Scientist: A cysteine sits among aspartates and leucines on one of the target's helices, beside a long loop. The protein is a putative Pol III-like exoribonuclease from Dolichocephalovirinae, and the binder is a nanobody, numbered sequentially along its chain.

Target: MAILFFDTETTGLWDKNLPCGHEDQPRIVQLAAMQVDPATRRVLQSINLIVYRKEEIPEASVKVHGTSTEVSQKFGVFEDPALDIFCDMLLGSDLVVAHNIEFDINVINNAARLISGNPVLNVFAEKKTFCTMLAATPVCKFPSKWKRSGEFAWPKLEQAIPHLLGREPTDAHQAIGDVIDCRDLFFHLFDLKQAATSPAPE

Starting nanobody: EVQLVESGGGLVQAGGSLRLFCAASGFTFSDYWMAWLRQAPGKRREWVALITRKGDTRYADSVKDRFTISRDNAKNTVSLQMNSLKPEDTAIYFCARVKRIRADLWGQGTQVTVSS

Colleague: Every structure and binding outcome here is a model's prediction, not a measurement. The starting nanobody has no reliable placement on the target.

Scientist: In its CDR3, do leucine in place of Ile101 and serine in place of Arg102 help, hinder, or neither?

Colleague: They are predicted to hinder. The mutations reshape a hydrophobic side chain and remove a positive charge, but neither design docks convincingly, so contacts cannot explain the drop.

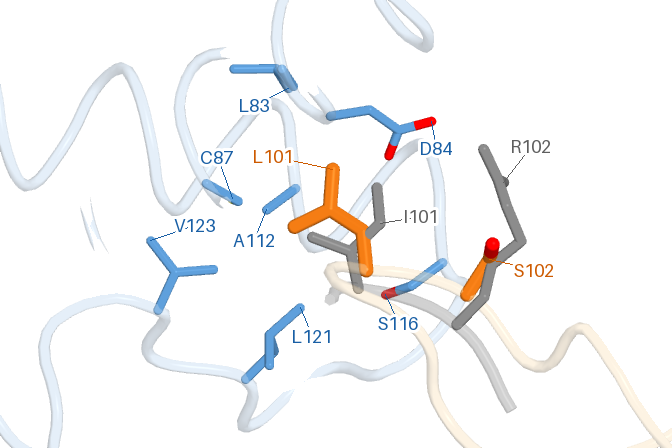
Leucine in place of Ile101 and serine in place of Arg102 near target Asp84, Cys87 and Leu121, with old side chains gray, new ones orange and target residues blue. Each close-up shows one of several predicted models, with close polar atoms joined by dashes; the discussion ignores those that don't recur across predictions.

Scientist: Suppose CDR2 has valine in place of Thr52 and threonine in place of Arg53, and CDR3 has serine in place of Arg100. Would it bind more poorly?

Colleague: Yes, in the prediction. Losing both arginines might weaken attraction to this acidic site, but without a settled pose that is a guess.

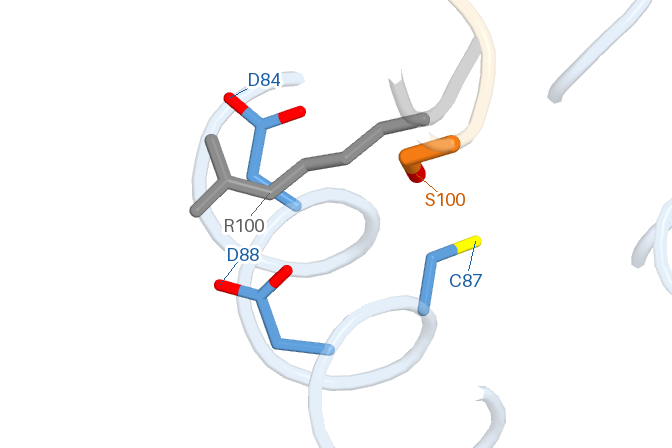
Serine in place of Arg100, with target Asp84, Cys87 and Asp88.

Scientist: How does asparagine in place of Tyr59, in CDR2, compare with the best design so far?

Colleague: It probably matches it. An aromatic ring gives way to a small amide, the placement remains uncertain, and we keep the starting design.

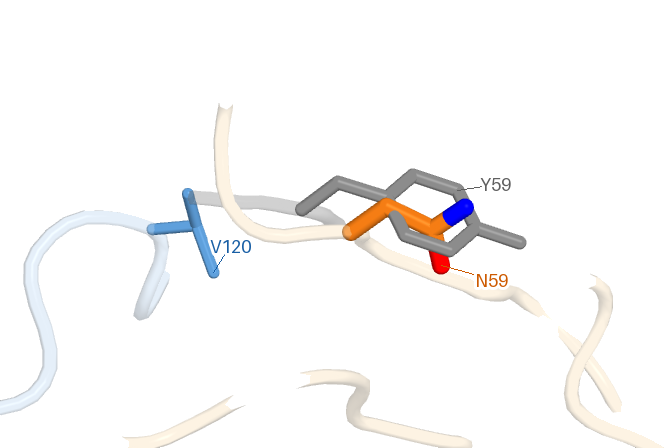
Asparagine in place of Tyr59, with target Val120.

Scientist: What is your verdict on serine in place of Thr52 with threonine in place of Ile101?

Colleague: A hindrance, the model says. Both side chains shrink and position 101 turns polar, but there is still no dependable interface to show why that matters.

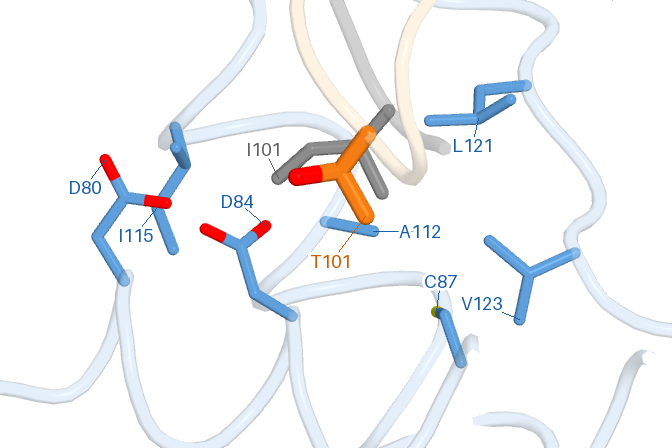
Threonine in place of Ile101, with target Cys87, Ala112, Ile115 and Leu121.

Scientist: Imagine histidine in place of Lys54 in CDR2, and valine in place of both Arg100 and Ile101. Is that a poorer binder?

Colleague: Yes, it is expected to be. Positive charge is lost again, though with no trustworthy pose I cannot blame any one mutation. The starting design stays.

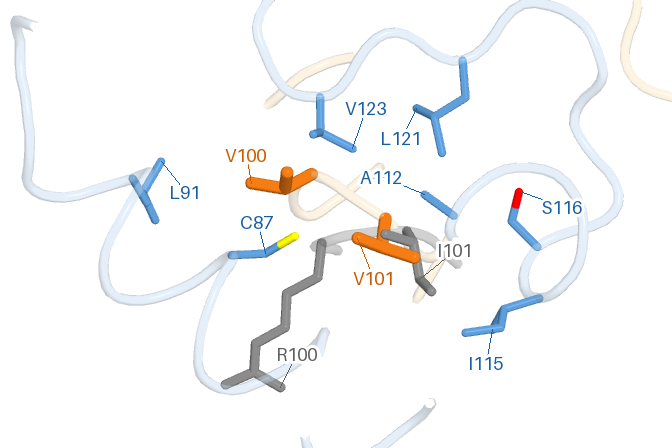
Valine in place of both Arg100 and Ile101, with target Cys87, Leu91 and Leu121.

Scientist: Evaluate tyrosine in place of Thr52, lysine in place of Arg100 and, also in CDR3, asparagine in place of Asp104.

Colleague: That variant is predicted to outperform the start by far, and becomes the best design so far. A definite pose appears. The binder's Tyr52 hydrogen-bonds to the backbone of target Asn122 and rests against Ala125 and Glu126 in the loop. Its Lys100 forms salt bridges with target Asp84 and Asp88 and lies against Cys87 and Leu91 on the helix. Asn104 makes no lasting contact. The nanobody now spans loop and helix, though this variant alone cannot divide the credit.

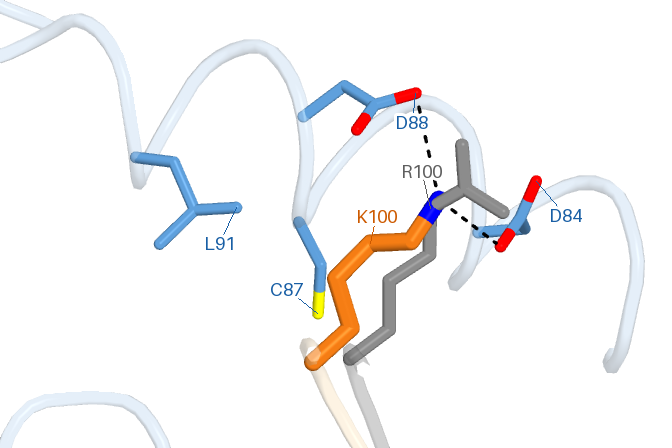
Lysine in place of Arg100, with target Asp84, Cys87, Asp88 and Leu91.

Scientist: From there, do arginine in place of Tyr52, methionine in place of Ile101 and glutamine in place of Arg102 help or hinder?

Colleague: They hinder badly in the prediction, and the pose dissolves. Tyr52 was holding the target's loop, Ile101 was nestled against target Ile115 and Leu121, and Arg102 was paired with target Asp80. Disturbing any of them could be responsible.

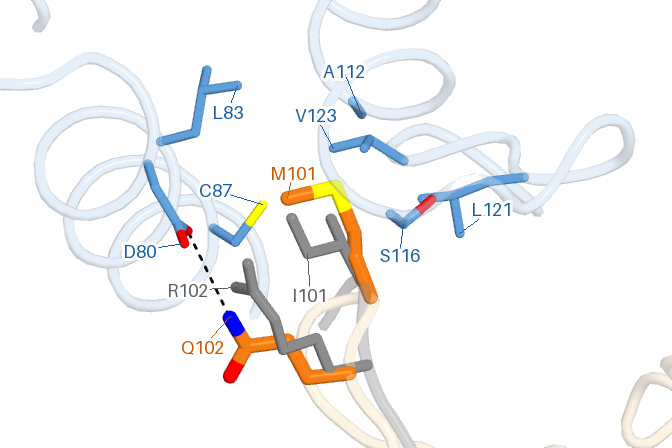
Methionine in place of Ile101 and glutamine in place of Arg102, with target Asp80, Leu83 and Leu121.

Scientist: Suppose we have glycine in place of Lys100. Would binding suffer?

Colleague: No, it is predicted to improve, and we carry the glycine forward. The lysine's salt bridges disappear, and Gly100 only grazes target Cys87 and Leu121. But the binder's Lys99 now pairs with target Asp88, while Arg102 lies against Asp84 and pairs with it. Removing the side chain may give CDR3 the room or flexibility to let those neighbours reach the aspartates.

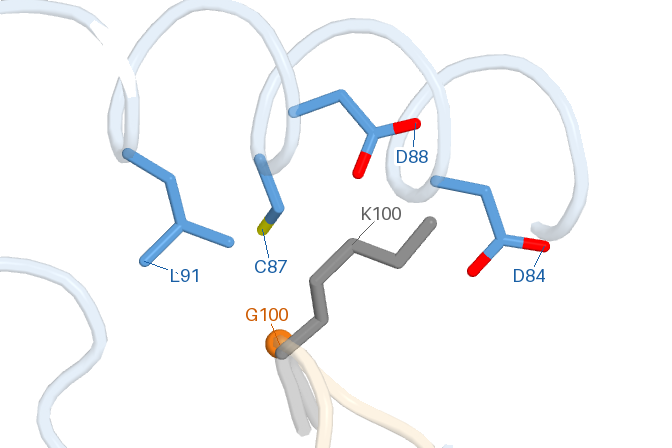
Glycine in place of Lys100, with target Asp84, Cys87, Asp88 and Leu91.

Scientist: How do tyrosine in place of Arg53 and phenylalanine in place of Arg58, both in CDR2, measure up?

Colleague: They probably fall far short of the best design so far. Arg53 had a salt bridge and a backbone hydrogen bond with target Glu126, despite sitting near the positive Lys127. Tyr53 instead touches target Leu91 and hydrogen-bonds to Lys127. Phe58 keeps the contact with target Val120 and adds Ala125. Binder residues 54 to 56 gain contacts with Glu126, but Trp33 loses its hydrogen bond to it, and Arg102 no longer rests on Asp84. I suspect the lost charge pair matters, though neither mutation is isolated.

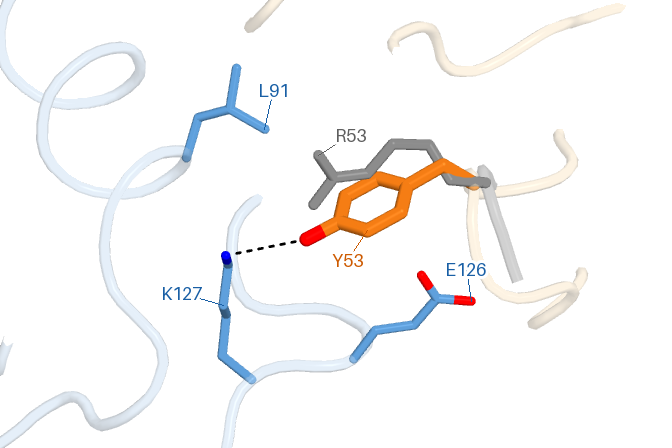
Tyrosine in place of Arg53, with target Leu91, Glu126 and Lys127.

Scientist: Your verdict on histidine in place of Tyr52, tyrosine in place of Gly100 and asparagine in place of Ile101?

Colleague: A large predicted hindrance, with no reliable pose left. Histidine may not reach the target backbone as Tyr52 did, a ring at 100 could crowd the helix, and asparagine seems ill suited to target Leu83 and Ala112, where Ile101 was resting. These explanations cannot be separated.

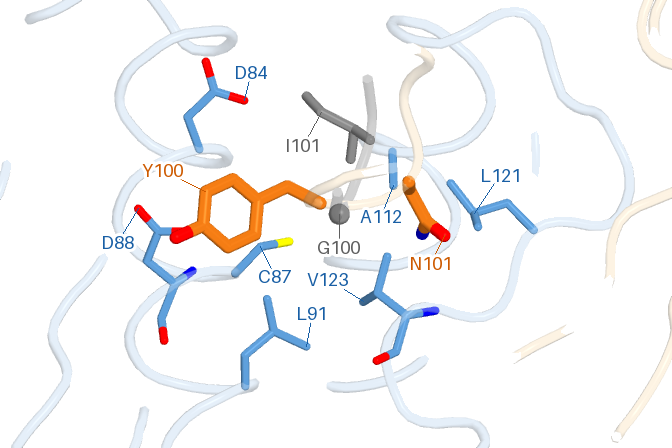
Asparagine in place of Ile101 and tyrosine in place of Gly100, overlaid on the earlier design's pose, with target Cys87, Ala112 and Leu121.

Scientist: Say CDR2 has lysine in place of Leu50 and glycine in place of Tyr59. Would it bind less well?

Colleague: Yes, far less well by prediction, and its placement becomes uncertain. Leu50 only brushed target Asn118 and Leu121, and Tyr59 only brushed Val120, so lost contacts hardly explain it. A charge beside that hydrophobic stretch may be costly, or glycine may loosen CDR2.

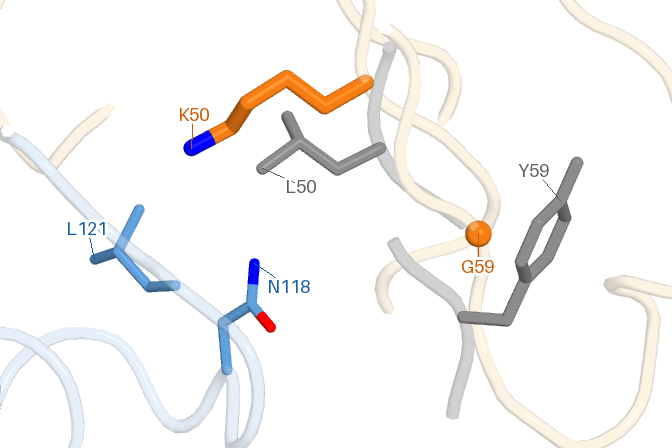
Lysine in place of Leu50 and glycine in place of Tyr59, with target Asn118 and Leu121.

Scientist: Assess phenylalanine in place of Tyr52 against the best design so far.

Colleague: It probably does far worse, with no convincing pose. Phenylalanine keeps the ring that lay against target Asn122, Ala125 and Glu126, and lacks only the hydroxyl. That suggests the hydrogen bond to the Asn122 backbone anchors the nanobody in a way the ring alone cannot.

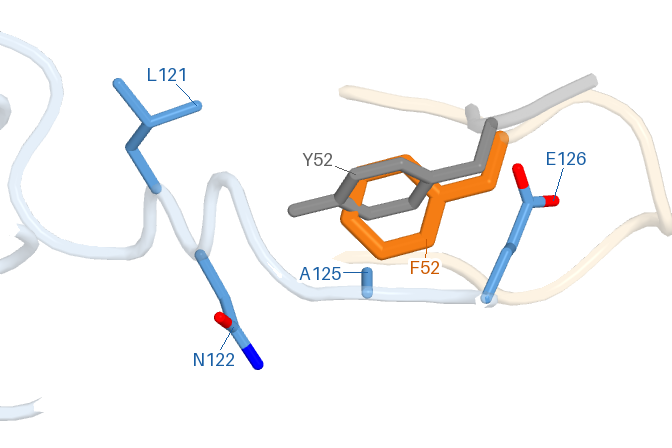
Phenylalanine in place of Tyr52, with target Asn122, Ala125 and Glu126.

Scientist: Are asparagine in place of Lys54 and glycine in place of Arg58 a help, a hindrance, or neither?

Colleague: A predicted help, and both are carried forward. Asn54 keeps the lysine's backbone hydrogen bond with target Glu126 and also fits snugly against that residue. Gly58 retains only a trace of the arginine's contact with target Val120, but the binder's Leu50 now settles onto Leu121. Trimming long side chains may let CDR2 sit closer, though either mutation could be doing the work.

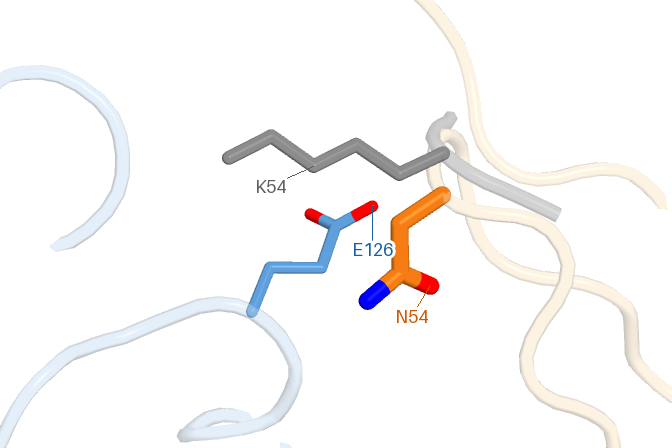
Asparagine in place of Lys54, with target Glu126.

Scientist: Suppose we add tyrosine in place of Arg53, phenylalanine in place of Asn54 and arginine in place of Ile101. A poorer binder?

Colleague: Yes, a much poorer one, as modelled. Tyr53 touches target Leu91 and keeps the backbone bond to Glu126, but loses the salt bridge. Phe54 makes the same contacts as asparagine. Arg101 leaves target Ala112, lies against Leu83 and Leu121, pairs with Asp80 and Asp84, and hydrogen-bonds to the Asp80 backbone.

Elsewhere, the binder's Gly55 and Asp56 gain backbone bonds with Glu126, bringing Asp56 near a like charge. Trp33 loses its bond to Glu126, Trp47 its bond to the target's Ser116 backbone, and Lys99 its pairing with Asp88. The new contacts apparently fail to repay those losses.

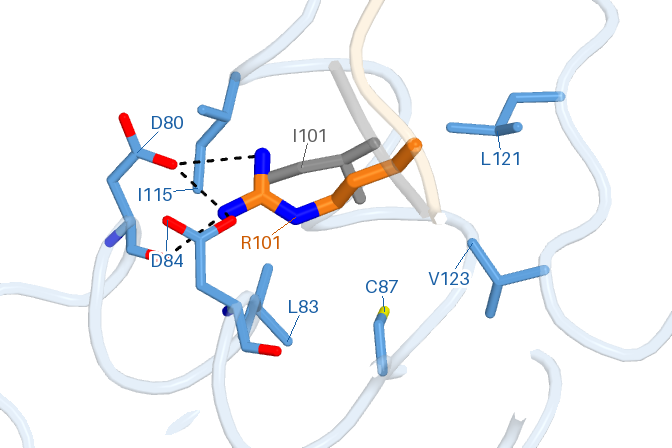
Arginine in place of Ile101, with target Asp80, Leu83, Asp84 and Leu121.

Scientist: How does lysine in place of Leu50 compare on its own?

Colleague: It probably underperforms the best design so far by a wide margin, and the pose is lost. Leu50 was lying against target Leu121. Burying a charged amine there is likely expensive, which would also fit the earlier variant with this lysine.

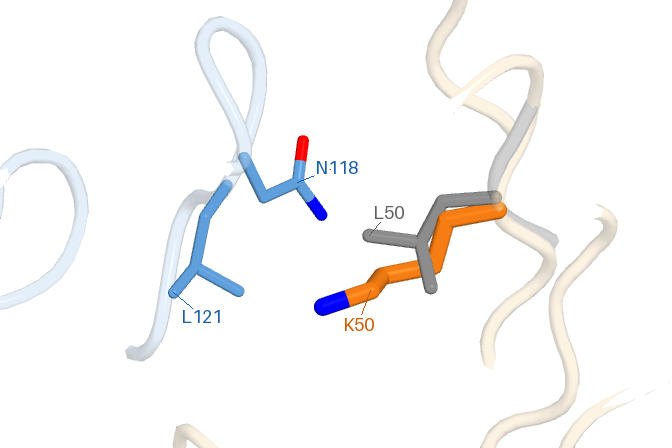
Lysine in place of Leu50, with target Asn118 and Leu121.

Scientist: What about arginine in place of Tyr52, leucine in place of Arg53 and lysine in place of Arg102: help or hindrance?

Colleague: A severe hindrance in the prediction, leaving no settled pose. The tyrosine that bonded to target Asn122 is gone, and leucine cannot pair with Glu126. Lysine keeps the charge that Arg102 offered target Asp84, with a different shape. Losing Tyr52 might suffice, given the phenylalanine result.

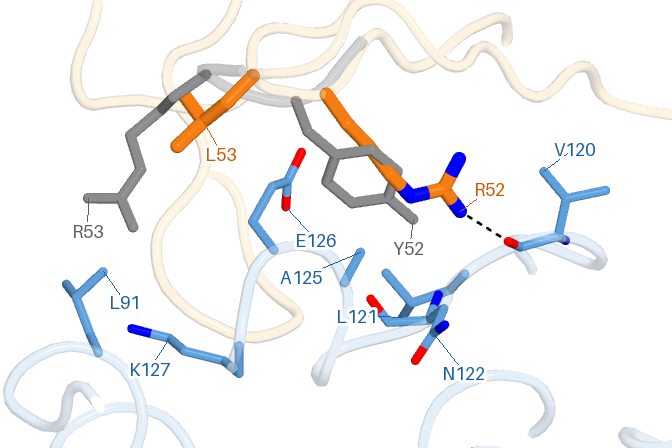
Arginine in place of Tyr52 and leucine in place of Arg53, with target Asn122, Glu126 and Lys127.

Scientist: So which design is best overall?

Colleague: The one carrying Tyr52, Asn54, Gly58, Gly100 and Asn104. It has a confidently modelled interface and is predicted to bind far better than the start.

Its sequence: EVQLVESGGGLVQAGGSLRLFCAASGFTFSDYWMAWLRQAPGKRREWVALIYRNGDTGYADSVKDRFTISRDNAKNTVSLQMNSLKPEDTAIYFCARVKGIRANLWGQGTQVTVSS

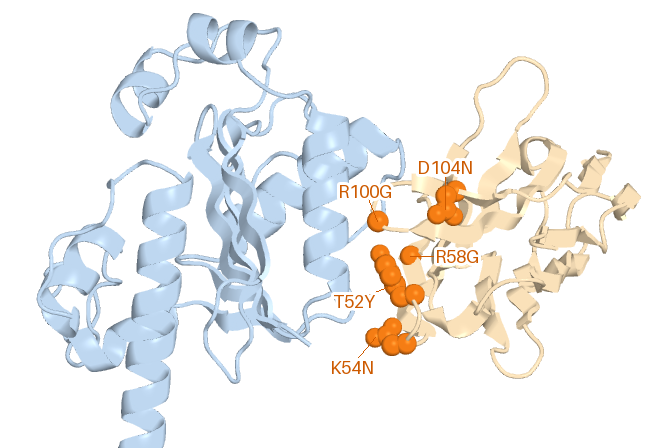
The whole final complex, with the target pale blue, the binder pale orange and side chains that differ from the start as orange spheres.

Scientist: What does this target want from a binder?

Colleague: The predictions favor a hydrophobic centre with polar anchors on either side. The binder's Trp33, Leu50 and Ile101 gather around target Leu121, while the framework's Trp47 bonds to the Ser116 backbone. On the loop side, position 52 wants tyrosine for the Asn122 backbone, and Trp33, Arg53 and Asn54 hold Glu126. On the helix side, positive side chains at 99 and 102 meet Asp88 and Asp84, with glycine favored over lysine at 100.

The clearest things to avoid are removing the Tyr52 hydroxyl and putting lysine at 50. Replacing Arg53 or Ile101 also looks unfavorable, though those mutations always come with others. And an extra salt bridge seems no bargain if it displaces the contacts around it.